The target was a protein from prophage PSSB64-02, or possibly a single domain of it. The site addressed by the 79-residue minibinder comprised a helical segment and a neighboring loop bearing aliphatic and aromatic side chains.

Target sequence: MTDKISVNCQAKLTEAITCLTTMYRDKKFVVVSLRPGKDRTLDQNRLWFGMYKRIAEMTQIGDAADARRYCKLHFGVQILLNEDAGFQAEWYRVMRHLPYETKLAMMGECHLFGPDGFPVTSLFNRAQGINYTERIATYFTGQGVVFTDLLSKEAA

Starting binder sequence: MSEFEREFKRLQREVLNSVGSPEFKKNARKFKRILKKSELSEGLVEVVLNRLQEIIDSGDEEKLKAFFAALGRLLFNLN

Predicted starting complex, target first:
């Protein structure tokens, strides 16, 4: 019997309640420890890392860092350009004129911005992060990449 | 060429020319101050300043040169 159930959706809540109920009926004395979970942003980052690895394994894009750079530029930047006027103004001022390959390189480790590159996914609100996940999944599933195991955990 | 760009490039050159000298830390602080006056957003300036400090701490002069070249391209459309 695991001592921990992470509750991030209704199904997990029901599971936790059932487990506690069963344990009380069996043992008549139960110690319950509760703490707030970490921000869902950490769970999103973990999911995206898994998706980048899967893309690298199943396409010709390169390694996971190449997949990350591609996804940030083609999906993440587009979400922010459409939804964040401050980001759009800065992008048009400093990034739009750069060659494609330079923009792509700047999405990951680079001399100017360090290991995470130009800030994109760190700027997302929750809805933007969900949209980003959906765009990655839609595009690469269309190229034959399989994400079902990764996405079923998120949906549950 | 704007007055900001001239001063920016002057301070950049002073940083590079003072690598290994007692003046380097003072010149680096001057450069960080003018970068904060650039057209970059506060969030982006913070990322760039943090990267500059990492490079300074590493002592890698070639990374410093590459950083400045990339920064000039970003700010002033330089090759």
């Amino acid at each position: 019997m695991t001592d921990k159930i992470s509750v991030n959706c209704q199904a997990k809540l029901t599971e936790a309640i059932t487990c506690l109920t069963t344990m009380y009926r069996d043992k008549k004395f139960v110690v319950v420890s509760l703490r707030p979970g970490k921000d869902r942003t950490l769970d999103q980052n973990r999911l995206w890392f898994g998706m980048y690895k899967r893309i690298a394994e199943m396409t010709q894009i390169g390694d996971a860092a190449d997949a990350r750079r591609y996804c940030k530029l083609h999906f993440g930047v587009q979400i922010l350009l459409n939804e964040d006027a401050g980001f759009q103004a800065e992008w048009y001022r400093v990034m739009r004129h750069l060659p494609y390959e330079t923009k792509l390189a700047m999405m990951g480790e680079c001399h100017l911005f360090g290991p995470d590159g130009f800030p994109v996914t760190s700027l997302f609100n929750r809805a933007q992060g969900i949209n980003y996940t959906e765009r990655i999944a839609t595009y690469f599933t269309g190229q034959g990449v399989v994400f079902t195991d990764l996405l079923s955990k998120e949906a549950a | 060429m704007s007055e900001f760009e001239r001063e920016f490039k002057r301070l950049q050159r002073e940083v590079l020319n003072s690598v290994g000298s007692p003046e380097f830390k003072k010149n680096a602080r001057k450069f960080k101050r003018i970068l904060k006056k650039s057209e970059l957003s506060e969030g982006l300036v913070e990322v760039v300043l943090n990267r500059l400090q990492e490079i300074i701490d590493s002592g890698d002069e070639e990374k410093l040169k590459a950083f400045f070249a990339a920064l000039g391209r970003l700010l002033f459309n330089l090759n």

In the starting model, binder loop residues 39 to 41 lay against Glu90, Arg93 and Val94 of the target helix, while binder helices 3 and 4 gathered around Leu112 and Phe113 of the target loop. Each design made one substitution in the parent sequence, meaning the best binder up to that point. All structures and binding outcomes described here came from computational prediction, not measurement.

Carrying leucine 74 to arginine, the binder was predicted to attach far less firmly. Leu74, in helix 4, had rested against target Val94 and Leu112, and the variant could not be placed on the target with confidence. Burying a charge between these nonpolar residues was probably costly.

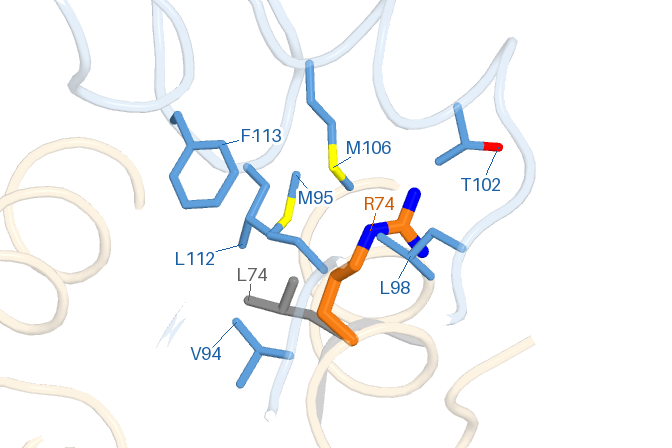
Leucine 74 to arginine, laid onto the parent pose, with the old side chain gray, the new one orange and target residues, including Val94, Met106 and Leu112, blue. These views use one predicted model apiece and draw its polar contacts as dashes; the discussion ignores those that don't recur across predictions.

Changing leucine 74 to glutamine left a much weaker predicted binder. Gln74 still met target Val94 and Leu112 and added a hydrogen bond to the Val94 backbone; binder Val47 reached target Pro119, while binder Ala70 lost target Leu112. Together with the arginine result, this suggested that position 74 needed a hydrophobic side chain more than a hydrogen bond.

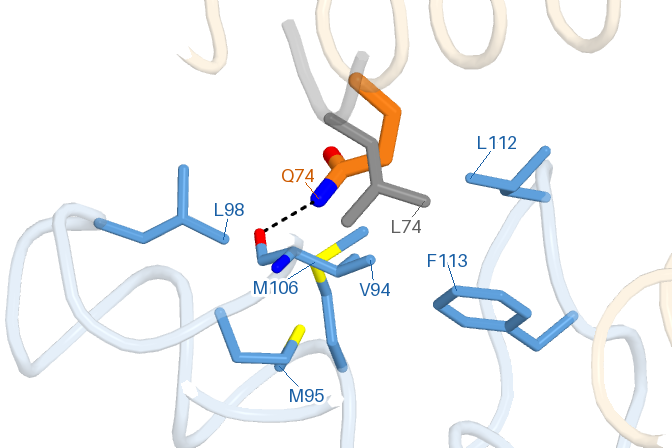
Leucine 74 to glutamine, with target Val94, Met106, Leu112 and Phe113.

In the design changing phenylalanine 67 to leucine, computed binding was greatly diminished. The ring, on helix 4, had lain against target Leu112, whereas leucine only grazed target His111. Binder Arg51 and Ala70 also lost their packing against Leu112, and Arg51 that against target Phe113, so the larger side chain appeared to support the surrounding interface.

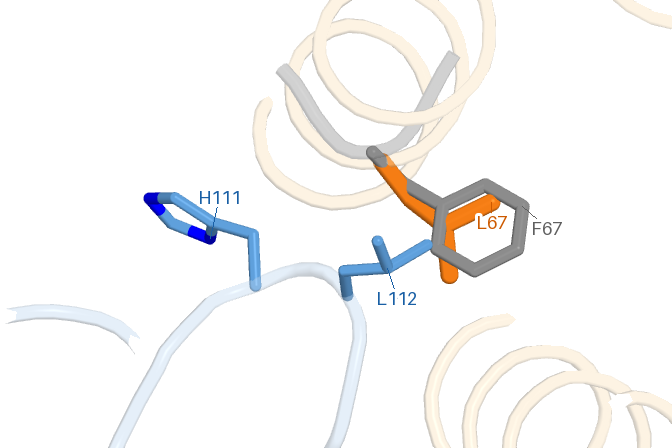
Phenylalanine 67 to leucine, with target His111 and Leu112.

The substitution of alanine 70 to aspartate tightened the modelled hold on the target. Asp70, in helix 4, kept alanine's contact with target Leu112 and extended to Met106. Binder Arg73 gained a backbone hydrogen bond to target His97, and binder Leu74 met target Phe113. The modestly larger side chain may have improved the fit, and this design became the parent sequence.

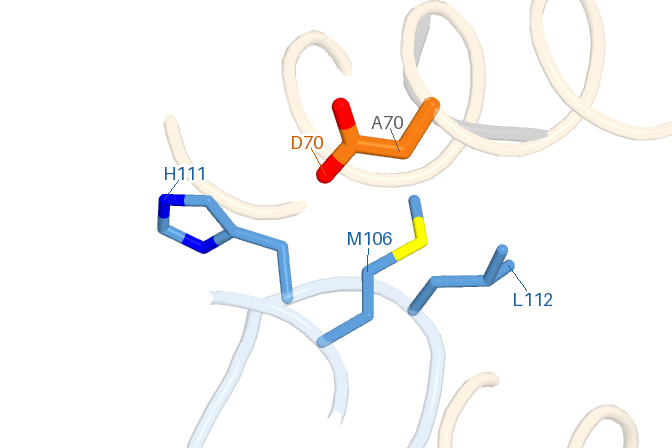
Alanine 70 to aspartate, with the earlier binder laid onto the new pose beside target Met106, His111 and Leu112.

Calculations indicated that changing glutamate 46 to arginine was roughly neutral toward complex formation. Glu46, in helix 3, had formed a salt bridge with target Lys4, and arginine found no lasting partner. That ion pair apparently contributed little, as is common when water competes for the charges. The substitution was not kept.

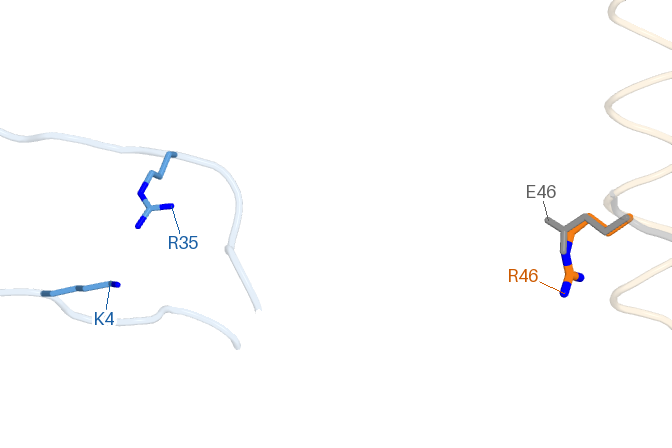
Glutamate 46 to arginine, with target Lys4 and Arg35.

For lysine 63 to glutamine, predicted binding showed no clear shift in either direction, and the parent sequence was retained. Both side chains merely brushed target His111 from helix 4, suggesting that the charge here mattered little.

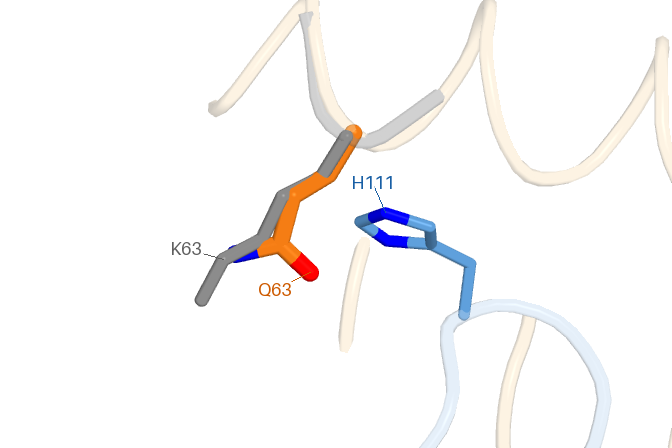
Lysine 63 to glutamine, with target His111.

With leucine 44 changed to lysine, the binder was expected to attach far less firmly. Leu44, in helix 3, had nestled among target Glu90, Phe113, Phe118 and Pro119, and no reliable arrangement of the complex emerged with lysine. Despite the nearby glutamate, this largely nonpolar pocket probably could not accommodate a charge.

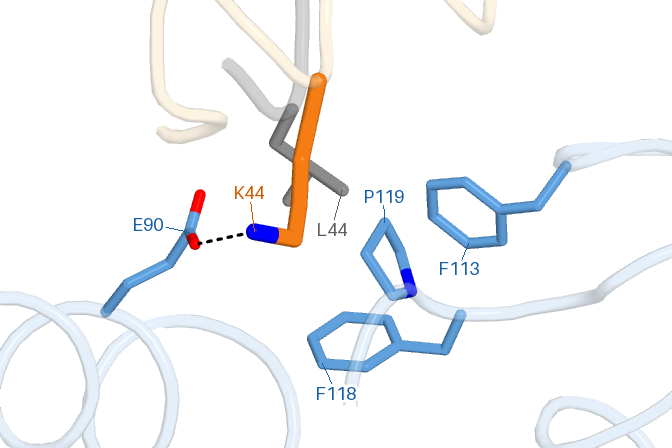
Leucine 44 to lysine, with target Glu90, Phe113, Phe118 and Pro119.

Changing glutamate 39 to isoleucine gave an about equally good predicted binder and was not carried forward. This loop residue kept its packing and backbone hydrogen bond with target Arg93 and added contact with Val94, while binder Asn77 lost a hydrogen bond to target His97. An interaction made through the main chain would plausibly tolerate such a change.

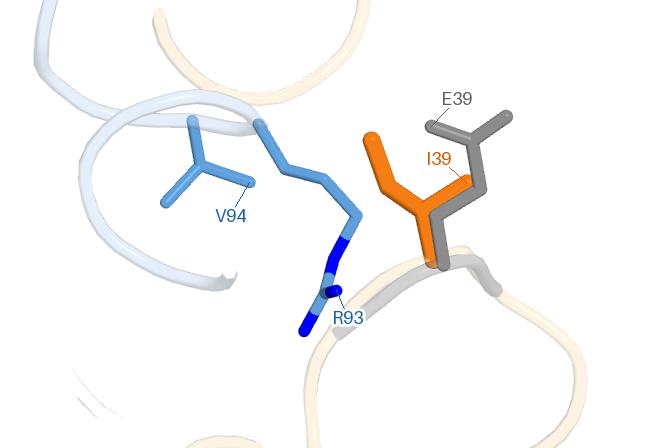
Glutamate 39 to isoleucine, with the earlier binder laid onto the new pose beside target Arg93 and Val94.

In the design changing arginine 51 to lysine, computed binding was enhanced. From helix 3, arginine had hydrogen-bonded to the backbone of target His111 and lain along Leu112, Phe113 and Gly114. Lysine lay against His111, Leu112 and Phe113 and formed a salt bridge with target Glu109, while binder Asp70 gained a hydrogen bond to His111. These gains apparently outweighed the approach of binder Glu54 to the like-charged Glu109 and the loss of packing by binder Arg73 and Leu74 against target Leu98 and Phe113, respectively. Lys51 joined Asp70 in the parent sequence.

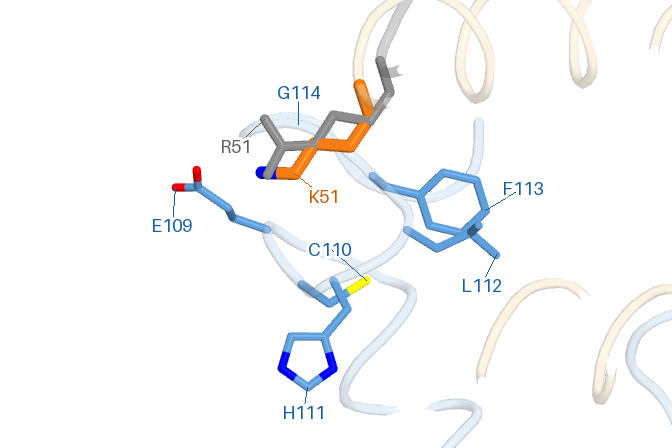
Arginine 51 to lysine, with the target loop from Glu109 to Gly114.

The substitution of glutamate 39 to proline left the modelled hold about as it was. Proline stayed against target Arg93 but lost both the backbone hydrogen bond and the salt bridge that glutamate made in the current parent sequence. Neither therefore seemed essential, although Glu39 was retained.

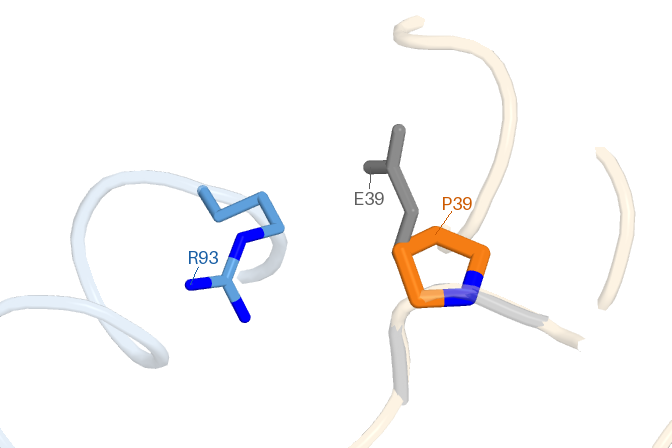
Glutamate 39 to proline, with the earlier binder laid onto the new pose beside target Arg93.

Calculations indicated that changing valine 48 to leucine strongly disfavored complex formation. Either residue contacted target Leu112 and Phe113 from helix 3. However, binder Lys51 exchanged target Phe113 for Gly114 and lost its salt bridge to Glu109, and binder Glu39 lost its bridge to target Arg93. The extra bulk may have displaced neighbors in an already snug region.

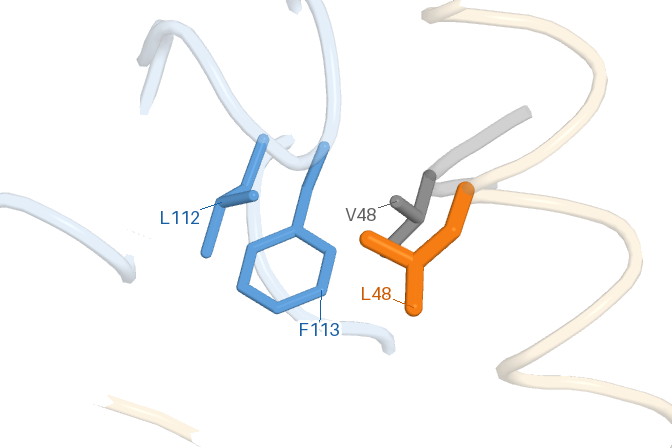
Valine 48 to leucine, with target Leu112 and Phe113.

For lysine 51 to phenylalanine, predicted binding moved downward. The ring covered target His111 through Gly114 but could not pair with Glu109, and binder Asp70 lost its hydrogen bond to His111. Neither the nonpolar contact nor the separation of binder Glu54 from Glu109 appeared to compensate.

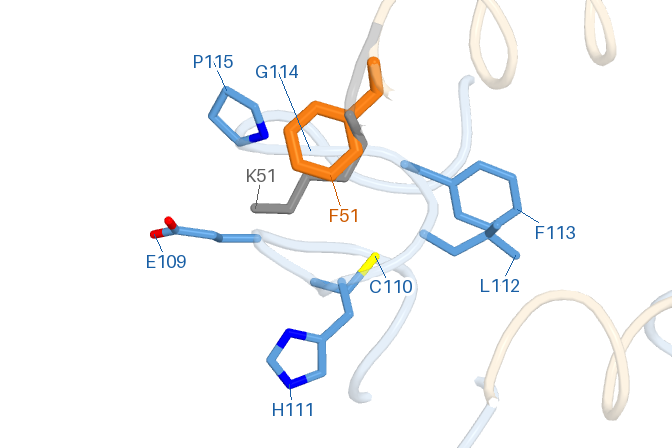
Lysine 51 to phenylalanine, with the target loop from Glu109 to Pro115.

Carrying leucine 40 to valine, the binder was predicted to attach much less firmly. Leu40 had reached from the binder loop to target Val94; the shorter valine made no persistent contact, and the binder sat differently on the target. Leucine's reach may have helped to orient this end of the interface.

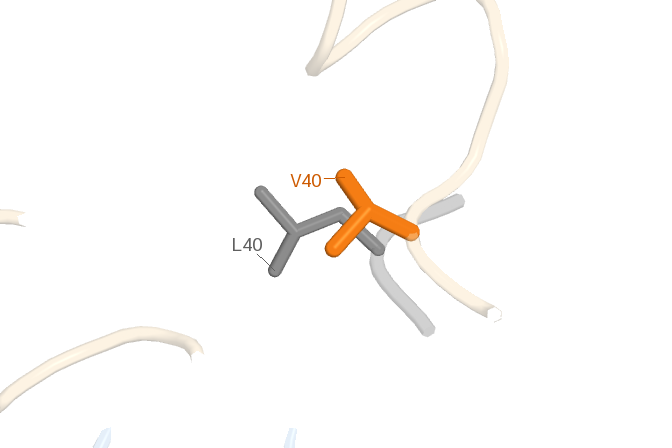
Leucine 40 to valine, with the earlier binder laid onto the new pose.

Changing aspartate 70 to phenylalanine left a far weaker predicted binder. The ring touched target Met106, His111 and Leu112, but the hydrogen bond to His111 disappeared and the binding pose changed. An aromatic group was probably too large for the original arrangement.

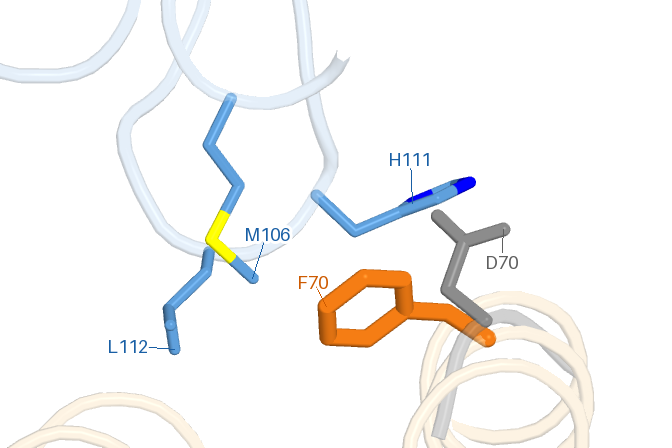
Aspartate 70 to phenylalanine, with the earlier binder laid onto the new pose beside target Met106, His111 and Leu112.

In the design changing leucine 40 to methionine, computed binding was sharply diminished. Methionine only skimmed target Glu90 and Val94, and the salt bridges from binder Glu39 and Lys51 were lost, although binder Lys51 and Leu74 gained contact with target Gly114 and Phe113, respectively. Taken with valine, this implied that leucine's shape mattered beyond its hydrophobicity.

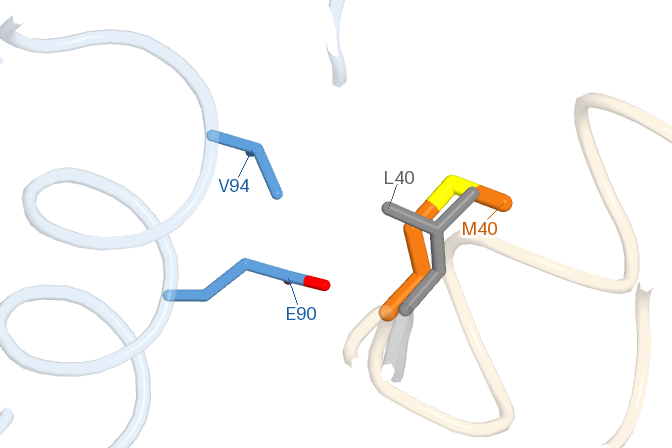
Leucine 40 to methionine, with target Glu90 and Val94.

The substitution of aspartate 70 to glutamate loosened the modelled hold. Aspartate had hydrogen-bonded to target His111 and rested on Leu112. Glutamate contacted target Cys110 and His111 and bonded to the backbone of His111 and Leu112, but in an altered pose. Since the charge was unchanged, the added length was the likely cause.

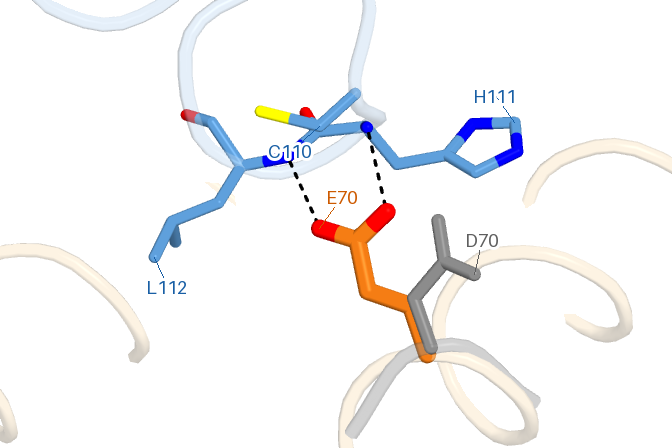
Aspartate 70 to glutamate, with the earlier binder laid onto the new pose beside target Cys110, His111 and Leu112.

The best design overall combined alanine 70 to aspartate with arginine 51 to lysine. It was predicted to bind better than the starting binder, and its interface was modelled with confidence.

Final binder sequence: MSEFEREFKRLQREVLNSVGSPEFKKNARKFKRILKKSELSEGLVEVVLNKLQEIIDSGDEEKLKAFFADLGRLLFNLN

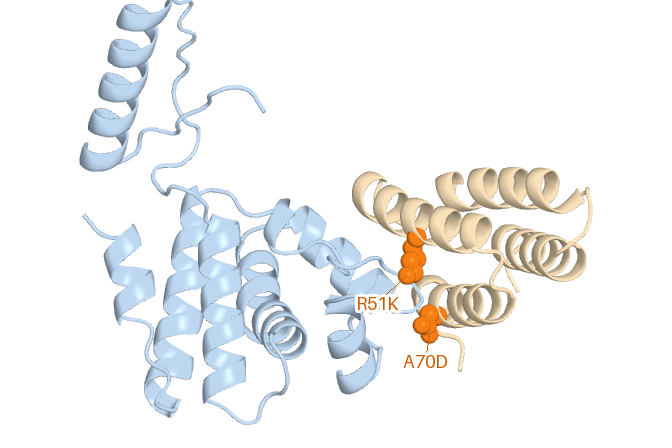
The final complex, with the target pale blue, the binder pale orange and the substituted binder side chains, Lys51 and Asp70, as orange spheres.

Overall, the predictions favored a closely fitted hydrophobic interface: binder Leu40 against target Val94, Leu44 against target Phe113, Phe118 and Pro119, and binder Val48, Phe67 and Leu74 around target Leu112. Beside this core, they favored lysine at position 51, paired with target Glu109, and a short aspartate at position 70, hydrogen-bonded to target His111. Binder Ser41, Val47, Ala66 and Leu71 also made contact but were not varied, while positions 39, 46 and 63 tolerated the substitutions tried without benefit. The predictions argued against positive charge at 44, charged or polar groups at 74, an aromatic ring at 51 and side chains larger than aspartate at 70. At positions 40, 48 and 67, even conservative hydrophobic exchanges greatly weakened predicted binding.